User: The target is a DUF192 domain-containing protein from Burkholderiaceae.

Target sequence: MKSSFLTIDGHACGIRVSTAASMRDRMRGLLGHKRLATDEALLLVPCRSVHTFGMGFPIDVLFIDRQWHVVAIHRCVPQARMLFCLGAKRTLEMSAGMADVLSIKTGSCIGLEVYA

Starting binder: SVEEEIQAAFTELFGKAIKQKTKKGREKYLEKMKAVVRELAKDDLKMQAEILEVLGDWWRFLFGQ

In silico complex, binder last:
């Protein structure tokens, strides 16, 4: 599996990103996972909606546009929620609280770097 | 905003639909969700169509139809 690492406005932050690109993986998201570590994130591409029905832990959700800018941030999303953002082309899911730890805000530029 | 209002309604109505024991009972909530989209996004047909697409994708994934 190829490992990508998150950057915020060009700065590395030590978070490993897995990418869900198939329709099944995008719709499944984190369902069936027992947790998400603080150094892990899931990027869904293409994606503009998230649901948390059946999840056992809260998450932070970022909606990201075509130009890789954060257009909406949902913090500490509990189970049993439906979220969407029509301006988004990508969704990033992180452990709850990490958007604040990383100082991510609307307009932040999200990137991925691959290390050998 | 209209997106946030529809999002909140979807959260509530999906929560009820999941608890239904029959396909017909679940489809009652699908129609309620469509009605919410049509009413709240009545002045923006593009938004309406896009949100109905999101609803359709999630419905098919969760309930298989």
């Amino acid at each position: 599996m190829k490992s990508s690492f998150l950057t915020i406005d060009g700065h590395a932050c030590g978070i490993r990103v897995s990418t869900a690109a198939s329709m099944r993986d995008r719709m499944r998201g984190l369902l069936g996972h027992k947790r998400l570590a603080t150094d892990e994130a899931l990027l869904l591409v293409p994606c503009r909606s998230v649901h948390t029905f059946g999840m056992g832990f809260p998450i932070d959700v970022l909606f990201i546009d075509r130009q890789w800018h954060v257009v909406a941030i949902h913090r500490c999303v509990p189970q049993a929620r439906m979220l969407f953002c029509l301006g988004a082309k990508r969704t990033l899911e992180m452990s709850a609280g990490m958007a604040d730890v990383l100082s991510i805000k609307t307009g932040s530029c999200i990137g991925l770097e691959v290390y050998a | 905003s209209v997106e946030e209002e529809i999002q909140a309604a979807f959260t509530e109505l999906f929560g009820k639909a999941i608890k239904q024991k029959t396909k017909k009972g679940r489809e009652k909530y699908l129609e309620k969700m469509k009605a919410v989209v049509r009413e709240l996004a009545k002045d923006d047909l593009k938004m309406q169509a896009e949100i109905l697409e999101v609803l359709g994708d999630w419905w098919r994934f969760l309930f298989g139809q």

Advisor: Every structure and binding outcome here is a computed prediction, unsupported by any experiment.

User: What happens when binder leucine 62 is mutated to valine?

Advisor: Predicted affinity holds level, so the starting binder remains the working design. Leu62, on helix 3, only grazes the target's His51, and the shorter valine does the same.

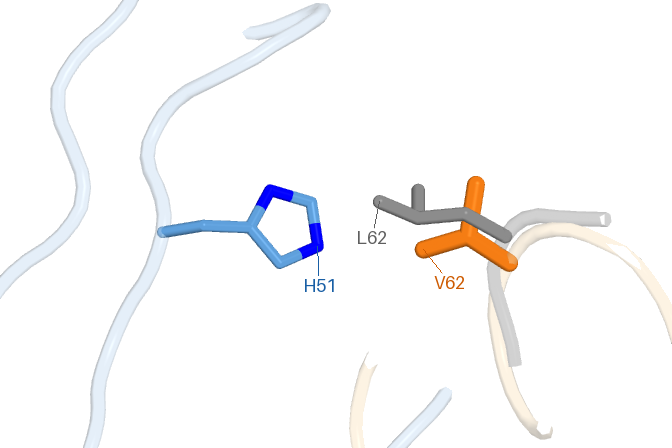
Leucine 62 to valine beside His51, with the old side chain gray, the new one orange and target residues blue. Dashes in these pictures mark polar contacts in a single prediction; the text counts only contacts that most of the models share.

User: And glutamine 7 to threonine, on helix 1?

Advisor: Computed binding goes down, and Gln7 stays. Glutamine lies against target Met82, Leu83 and Phe84 and hydrogen-bonds to the Phe84 backbone. Threonine keeps only the Leu83 contact, and a new hydrogen bond from binder Glu3 to the target's Leu86 backbone apparently fails to compensate.

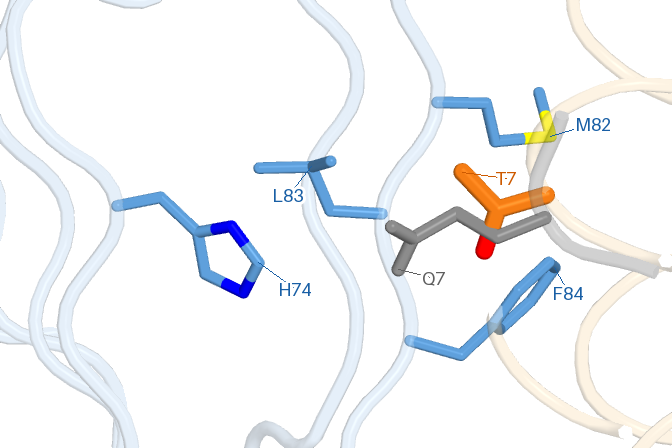
Glutamine 7 to threonine, with target Met82, Leu83 and Phe84.

User: What about glutamine 7 to alanine?

Advisor: This mutation is predicted to be neutral and is not kept. Alanine touches target Phe84 without the hydrogen bond, while binder Glu3 again bonds to the Leu86 backbone. Glutamine's bond therefore seems dispensable, and threonine's problem may be its beta-branched shape, which suits helices poorly.

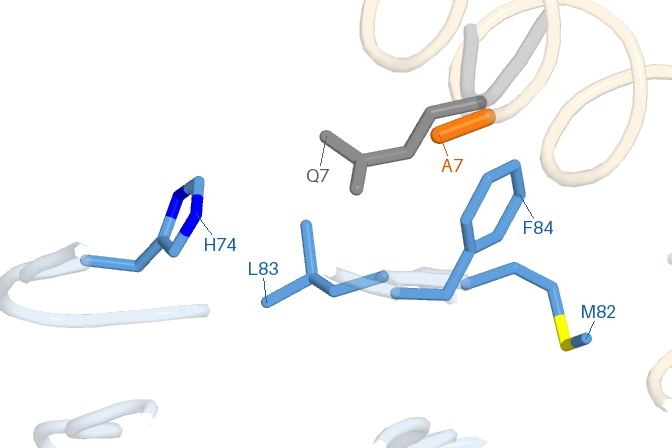
Glutamine 7 to alanine, with target Met82, Leu83 and Phe84.

User: How does phenylalanine 61 to isoleucine fare?

Advisor: Predicted affinity is about the same, leaving the working design unchanged. Phe61, on helix 3, rests against target Met27 and Arg28. Isoleucine reaches only Met27, which binder Trp58 stops touching, suggesting that the lost contacts contribute little.

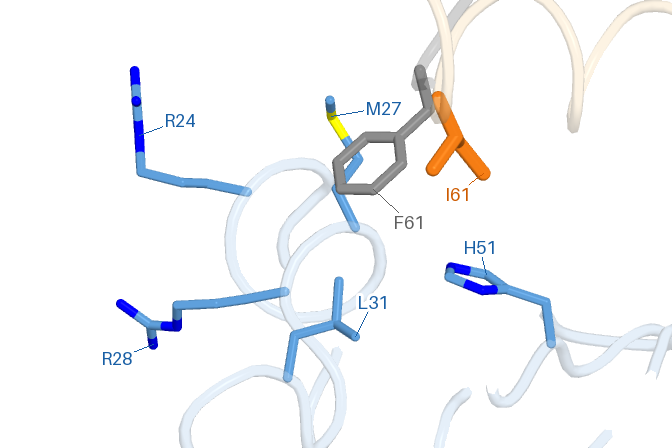
Phenylalanine 61 to isoleucine, near target Met27, Arg28 and His51.

User: And phenylalanine 61 to glutamine?

Advisor: Predicted affinity rises, and this variant becomes the working design. Glutamine trades packing against target Met27 and Arg28 for a hydrogen bond to His51, which neither phenylalanine nor isoleucine can offer. That may explain the gain, though other contacts shift too. Binder Trp58 gains target Leu83 and Phe84 but loses Met27 and its hydrogen bond to Ser49, and binder Phe10 leaves Phe84.

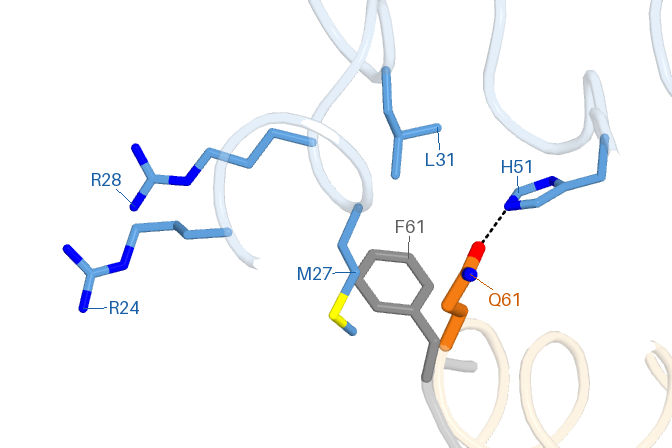
Phenylalanine 61 to glutamine, near target Met27, Arg28 and His51.

User: What does glutamate 3 to histidine do?

Advisor: Computed binding is steady, so Glu3 stays. Early in helix 1, glutamate lies against target Phe84 and Leu86. Histidine gives up Leu86, keeps Phe84 and hydrogen-bonds to its backbone. Even with binder Phe10 regaining Phe84 and Val54 meeting target Arg48, the exchange appears even.

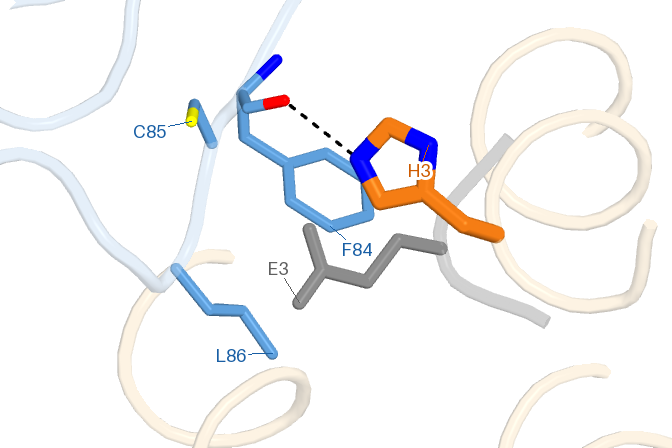
Glutamate 3 to histidine, with target Phe84, Cys85 and Leu86.

User: What about isoleucine 18 to glutamate?

Advisor: The mutation is predicted to be deleterious and is dropped. Both side chains reach from helix 1 to target Phe53, so the cost is probably chemical: a carboxylate gives up favorable contact with water beside a nonpolar ring.

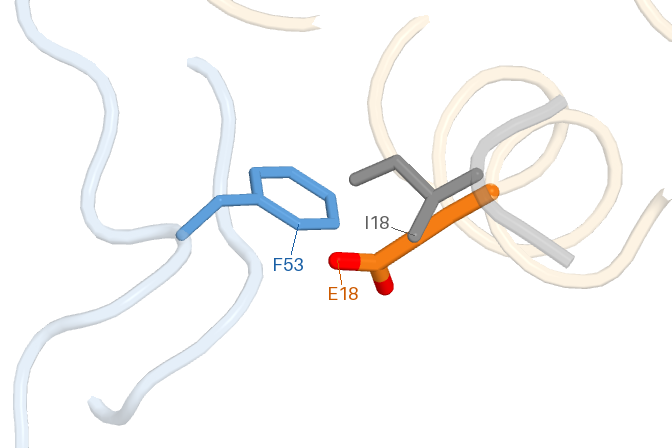
Isoleucine 18 to glutamate, beside target Phe53.

User: And phenylalanine 14 to tyrosine?

Advisor: Predicted affinity falls, so Phe14 remains on helix 1. Either ring contacts target Phe53 and Met82, but with tyrosine, binder Glu50 loses its salt bridge to target Arg48 and binder Trp58 leaves target His51. The added hydroxyl may fit this nonpolar patch poorly.

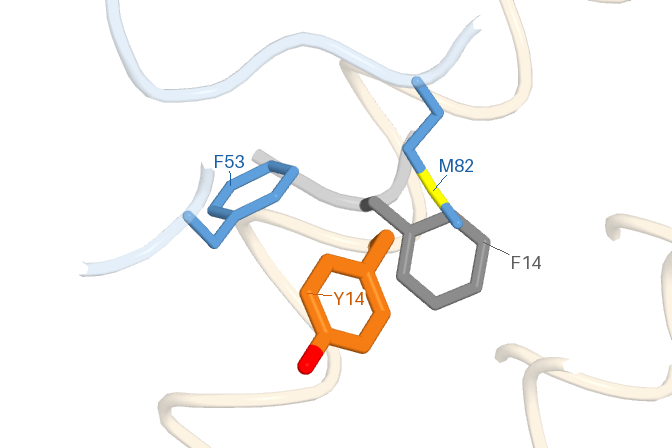
Phenylalanine 14 to tyrosine, with target Phe53 and Met82.

User: How about phenylalanine 14 to isoleucine?

Advisor: Predicted affinity decreases here too, and the variant is set aside. Isoleucine keeps target Phe53 but misses Met82, and the binder's Glu50 salt bridge again disappears. Together, these variants suggest a preference for an unsubstituted aromatic ring.

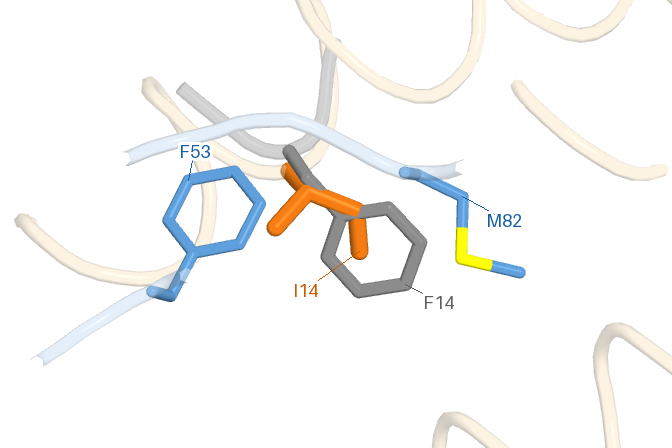
Phenylalanine 14 to isoleucine, with target Phe53 and Met82.

User: What comes of tryptophan 58 to phenylalanine?

Advisor: Computed binding goes up, and Phe58 joins Gln61 in the working design. The smaller helix 3 ring retains target Ser49, Val50, His51 and Met82 while releasing Leu83 and Phe84. It may let its neighbors settle closer, since binder Phe10, Gln61 and Leu62 gain packing against target Phe84, His51 and Met82, respectively.

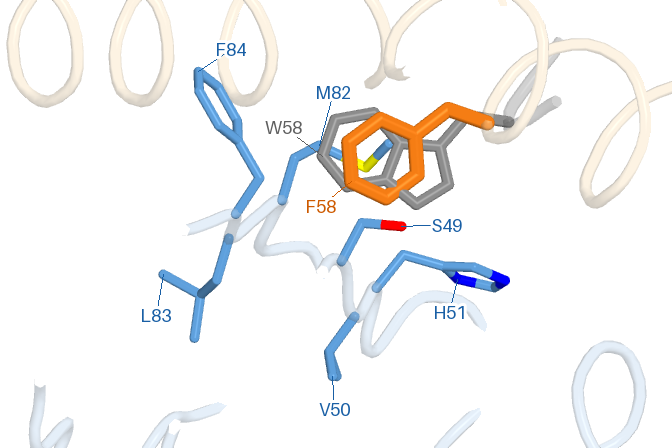
Tryptophan 58 to phenylalanine, among target Ser49, Val50, His51 and Met82.

User: What if glutamine 61 goes back to phenylalanine?

Advisor: Predicted affinity falls, so Gln61 is retained. In the working design it touches target Met27 and His51, whereas phenylalanine meets only Met27. Glutamine is thus preferred with either ring at binder position 58, plausibly because its amide suits the nearby polar groups.

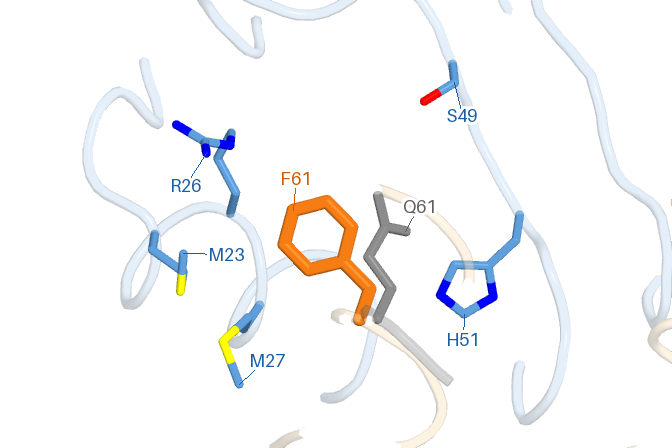
Glutamine 61 to phenylalanine, near target Arg26, Met27 and His51.

User: And glutamate 50 to glutamine?

Advisor: This is predicted to be neutral, and Glu50 stays on helix 3. Removing the charge breaks the salt bridge to target Arg48 but preserves contact with Leu86, while binder Leu62 picks up target Phe53. The bridge seems to matter little, so its loss probably does not explain the position 14 results.

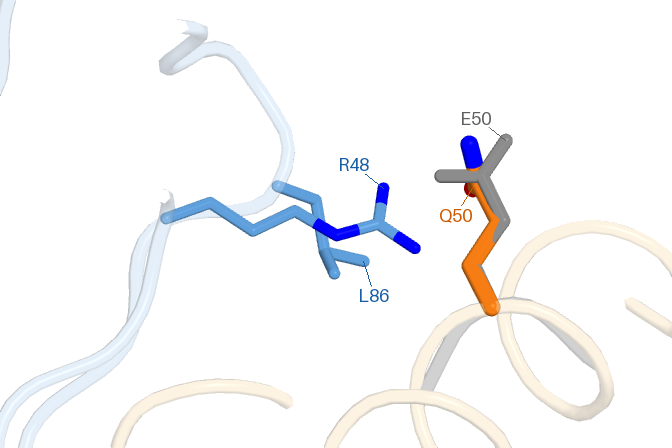
Glutamate 50 to glutamine, with target Arg48 and Leu86.

User: How does phenylalanine 10 to methionine do?

Advisor: Computed binding goes down, and the mutation is discarded. From helix 1, Phe10 spans target Met82 and Phe84, but methionine holds only Phe84. A flexible chain likely covers this strand less well than a flat ring, even though binder Leu62 gains target Phe53.

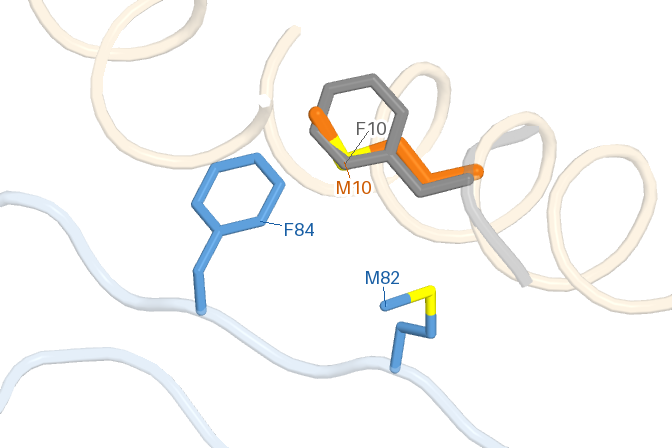
Phenylalanine 10 to methionine, with target Met82 and Phe84.

User: What about isoleucine 51 to asparagine?

Advisor: Predicted affinity falls sharply, so Ile51 stays. Both residues sit on helix 3 against target Phe84 and Leu86, and burying a polar amide between those hydrophobic side chains is the likely penalty. The binder's Glu50 salt bridge also breaks, but that loss is tolerated in the Gln50 variant.

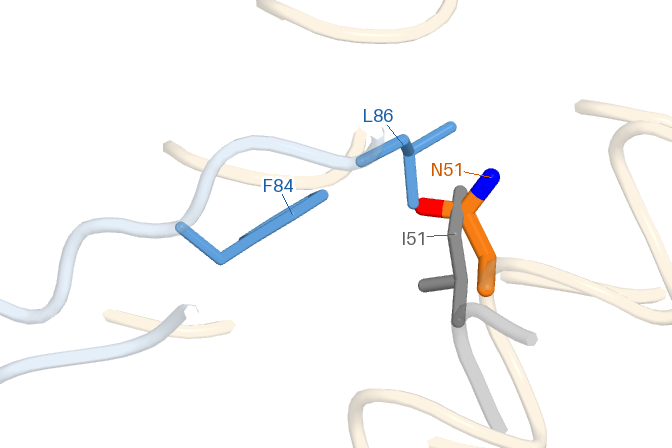
Isoleucine 51 to asparagine, with target Phe84 and Leu86.

User: And valine 54 to tryptophan?

Advisor: It is predicted to be strongly deleterious and is not adopted. Val54, on helix 3, nestles against target Arg48 and Phe84, while tryptophan contacts Ser49 and Met82 and hydrogen-bonds to Ser49. Its bulk seems to displace its neighbors: despite some new contacts elsewhere, binder Phe58 loses Ser49, binder Glu53 loses its salt bridge to Arg48, and binder Glu3 leaves target Leu86.

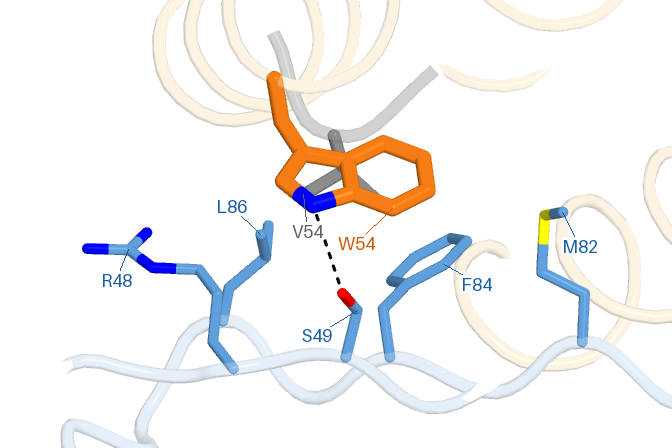
Valine 54 to tryptophan, among target Arg48, Ser49, Met82 and Phe84.

User: What does methionine 47 to glutamine do?

Advisor: Predicted affinity is essentially unchanged, and Met47 remains. Either side chain merely brushes target Leu86 from helix 3, which may be why polarity is tolerated here.

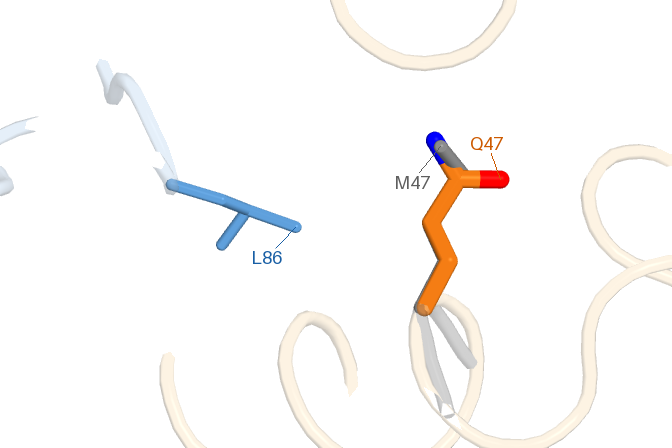
Methionine 47 to glutamine, beside target Leu86.

User: How about leucine 62 to alanine?

Advisor: Predicted affinity increases, and Ala62 enters the working design. Leu62 by now leans on target His51 and Met82, whereas alanine makes no lasting contact. Binder Gln61 gains target Arg26, and binder Phe14 shifts from Met82 to His51, while binder Glu3 and Phe58 lose target Phe84 and Val50, respectively. The contacts do not clearly explain the gain. Alanine may allow a reseating that valine does not, though the valine variant has different neighbors at 58 and 61.

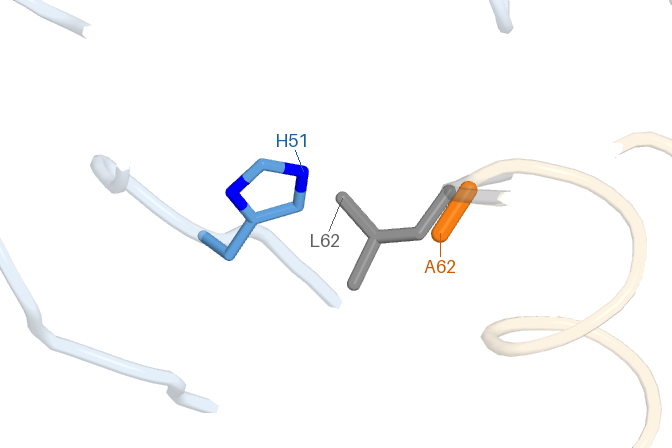
Leucine 62 to alanine near target His51, with the old binder overlaid on the new pose.

User: Which design is best overall?

Advisor: The best combines tryptophan 58 to phenylalanine, phenylalanine 61 to glutamine and leucine 62 to alanine. Its predicted affinity is far above that of the starting binder, and its interface is modelled with confidence.

Final binder: SVEEEIQAAFTELFGKAIKQKTKKGREKYLEKMKAVVRELAKDDLKMQAEILEVLGDFWRQAFGQ

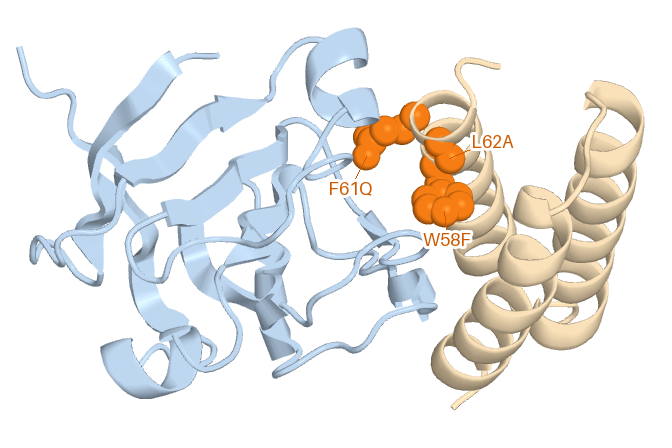
The final complex, with the target pale blue, the binder pale orange and the mutated side chains as orange spheres.

User: What does this target want from a binder?

Advisor: The predictions favor well-fitted hydrophobic side chains over target Phe53, Met82, Phe84 and Leu86. On binder helix 1, that means phenylalanine at 10 and 14 and a nonpolar residue such as isoleucine at 18. On helix 3, it means hydrophobic Ile51, compact Val54 and phenylalanine rather than tryptophan at 58. Near the end of that helix, they favor a small residue at 62 and glutamine at 61, which hydrogen-bonds to target Arg26 in the final model.

Binder positions 3, 47 and 50 look more forgiving, and position 7 accepts alanine but not threonine. The predictions argue against a hydroxyl on the ring at 14, losing the rings at 10 or 14, and a negative charge at 18. Above all, they disfavor a polar side chain at 51 and a bulky one at 54.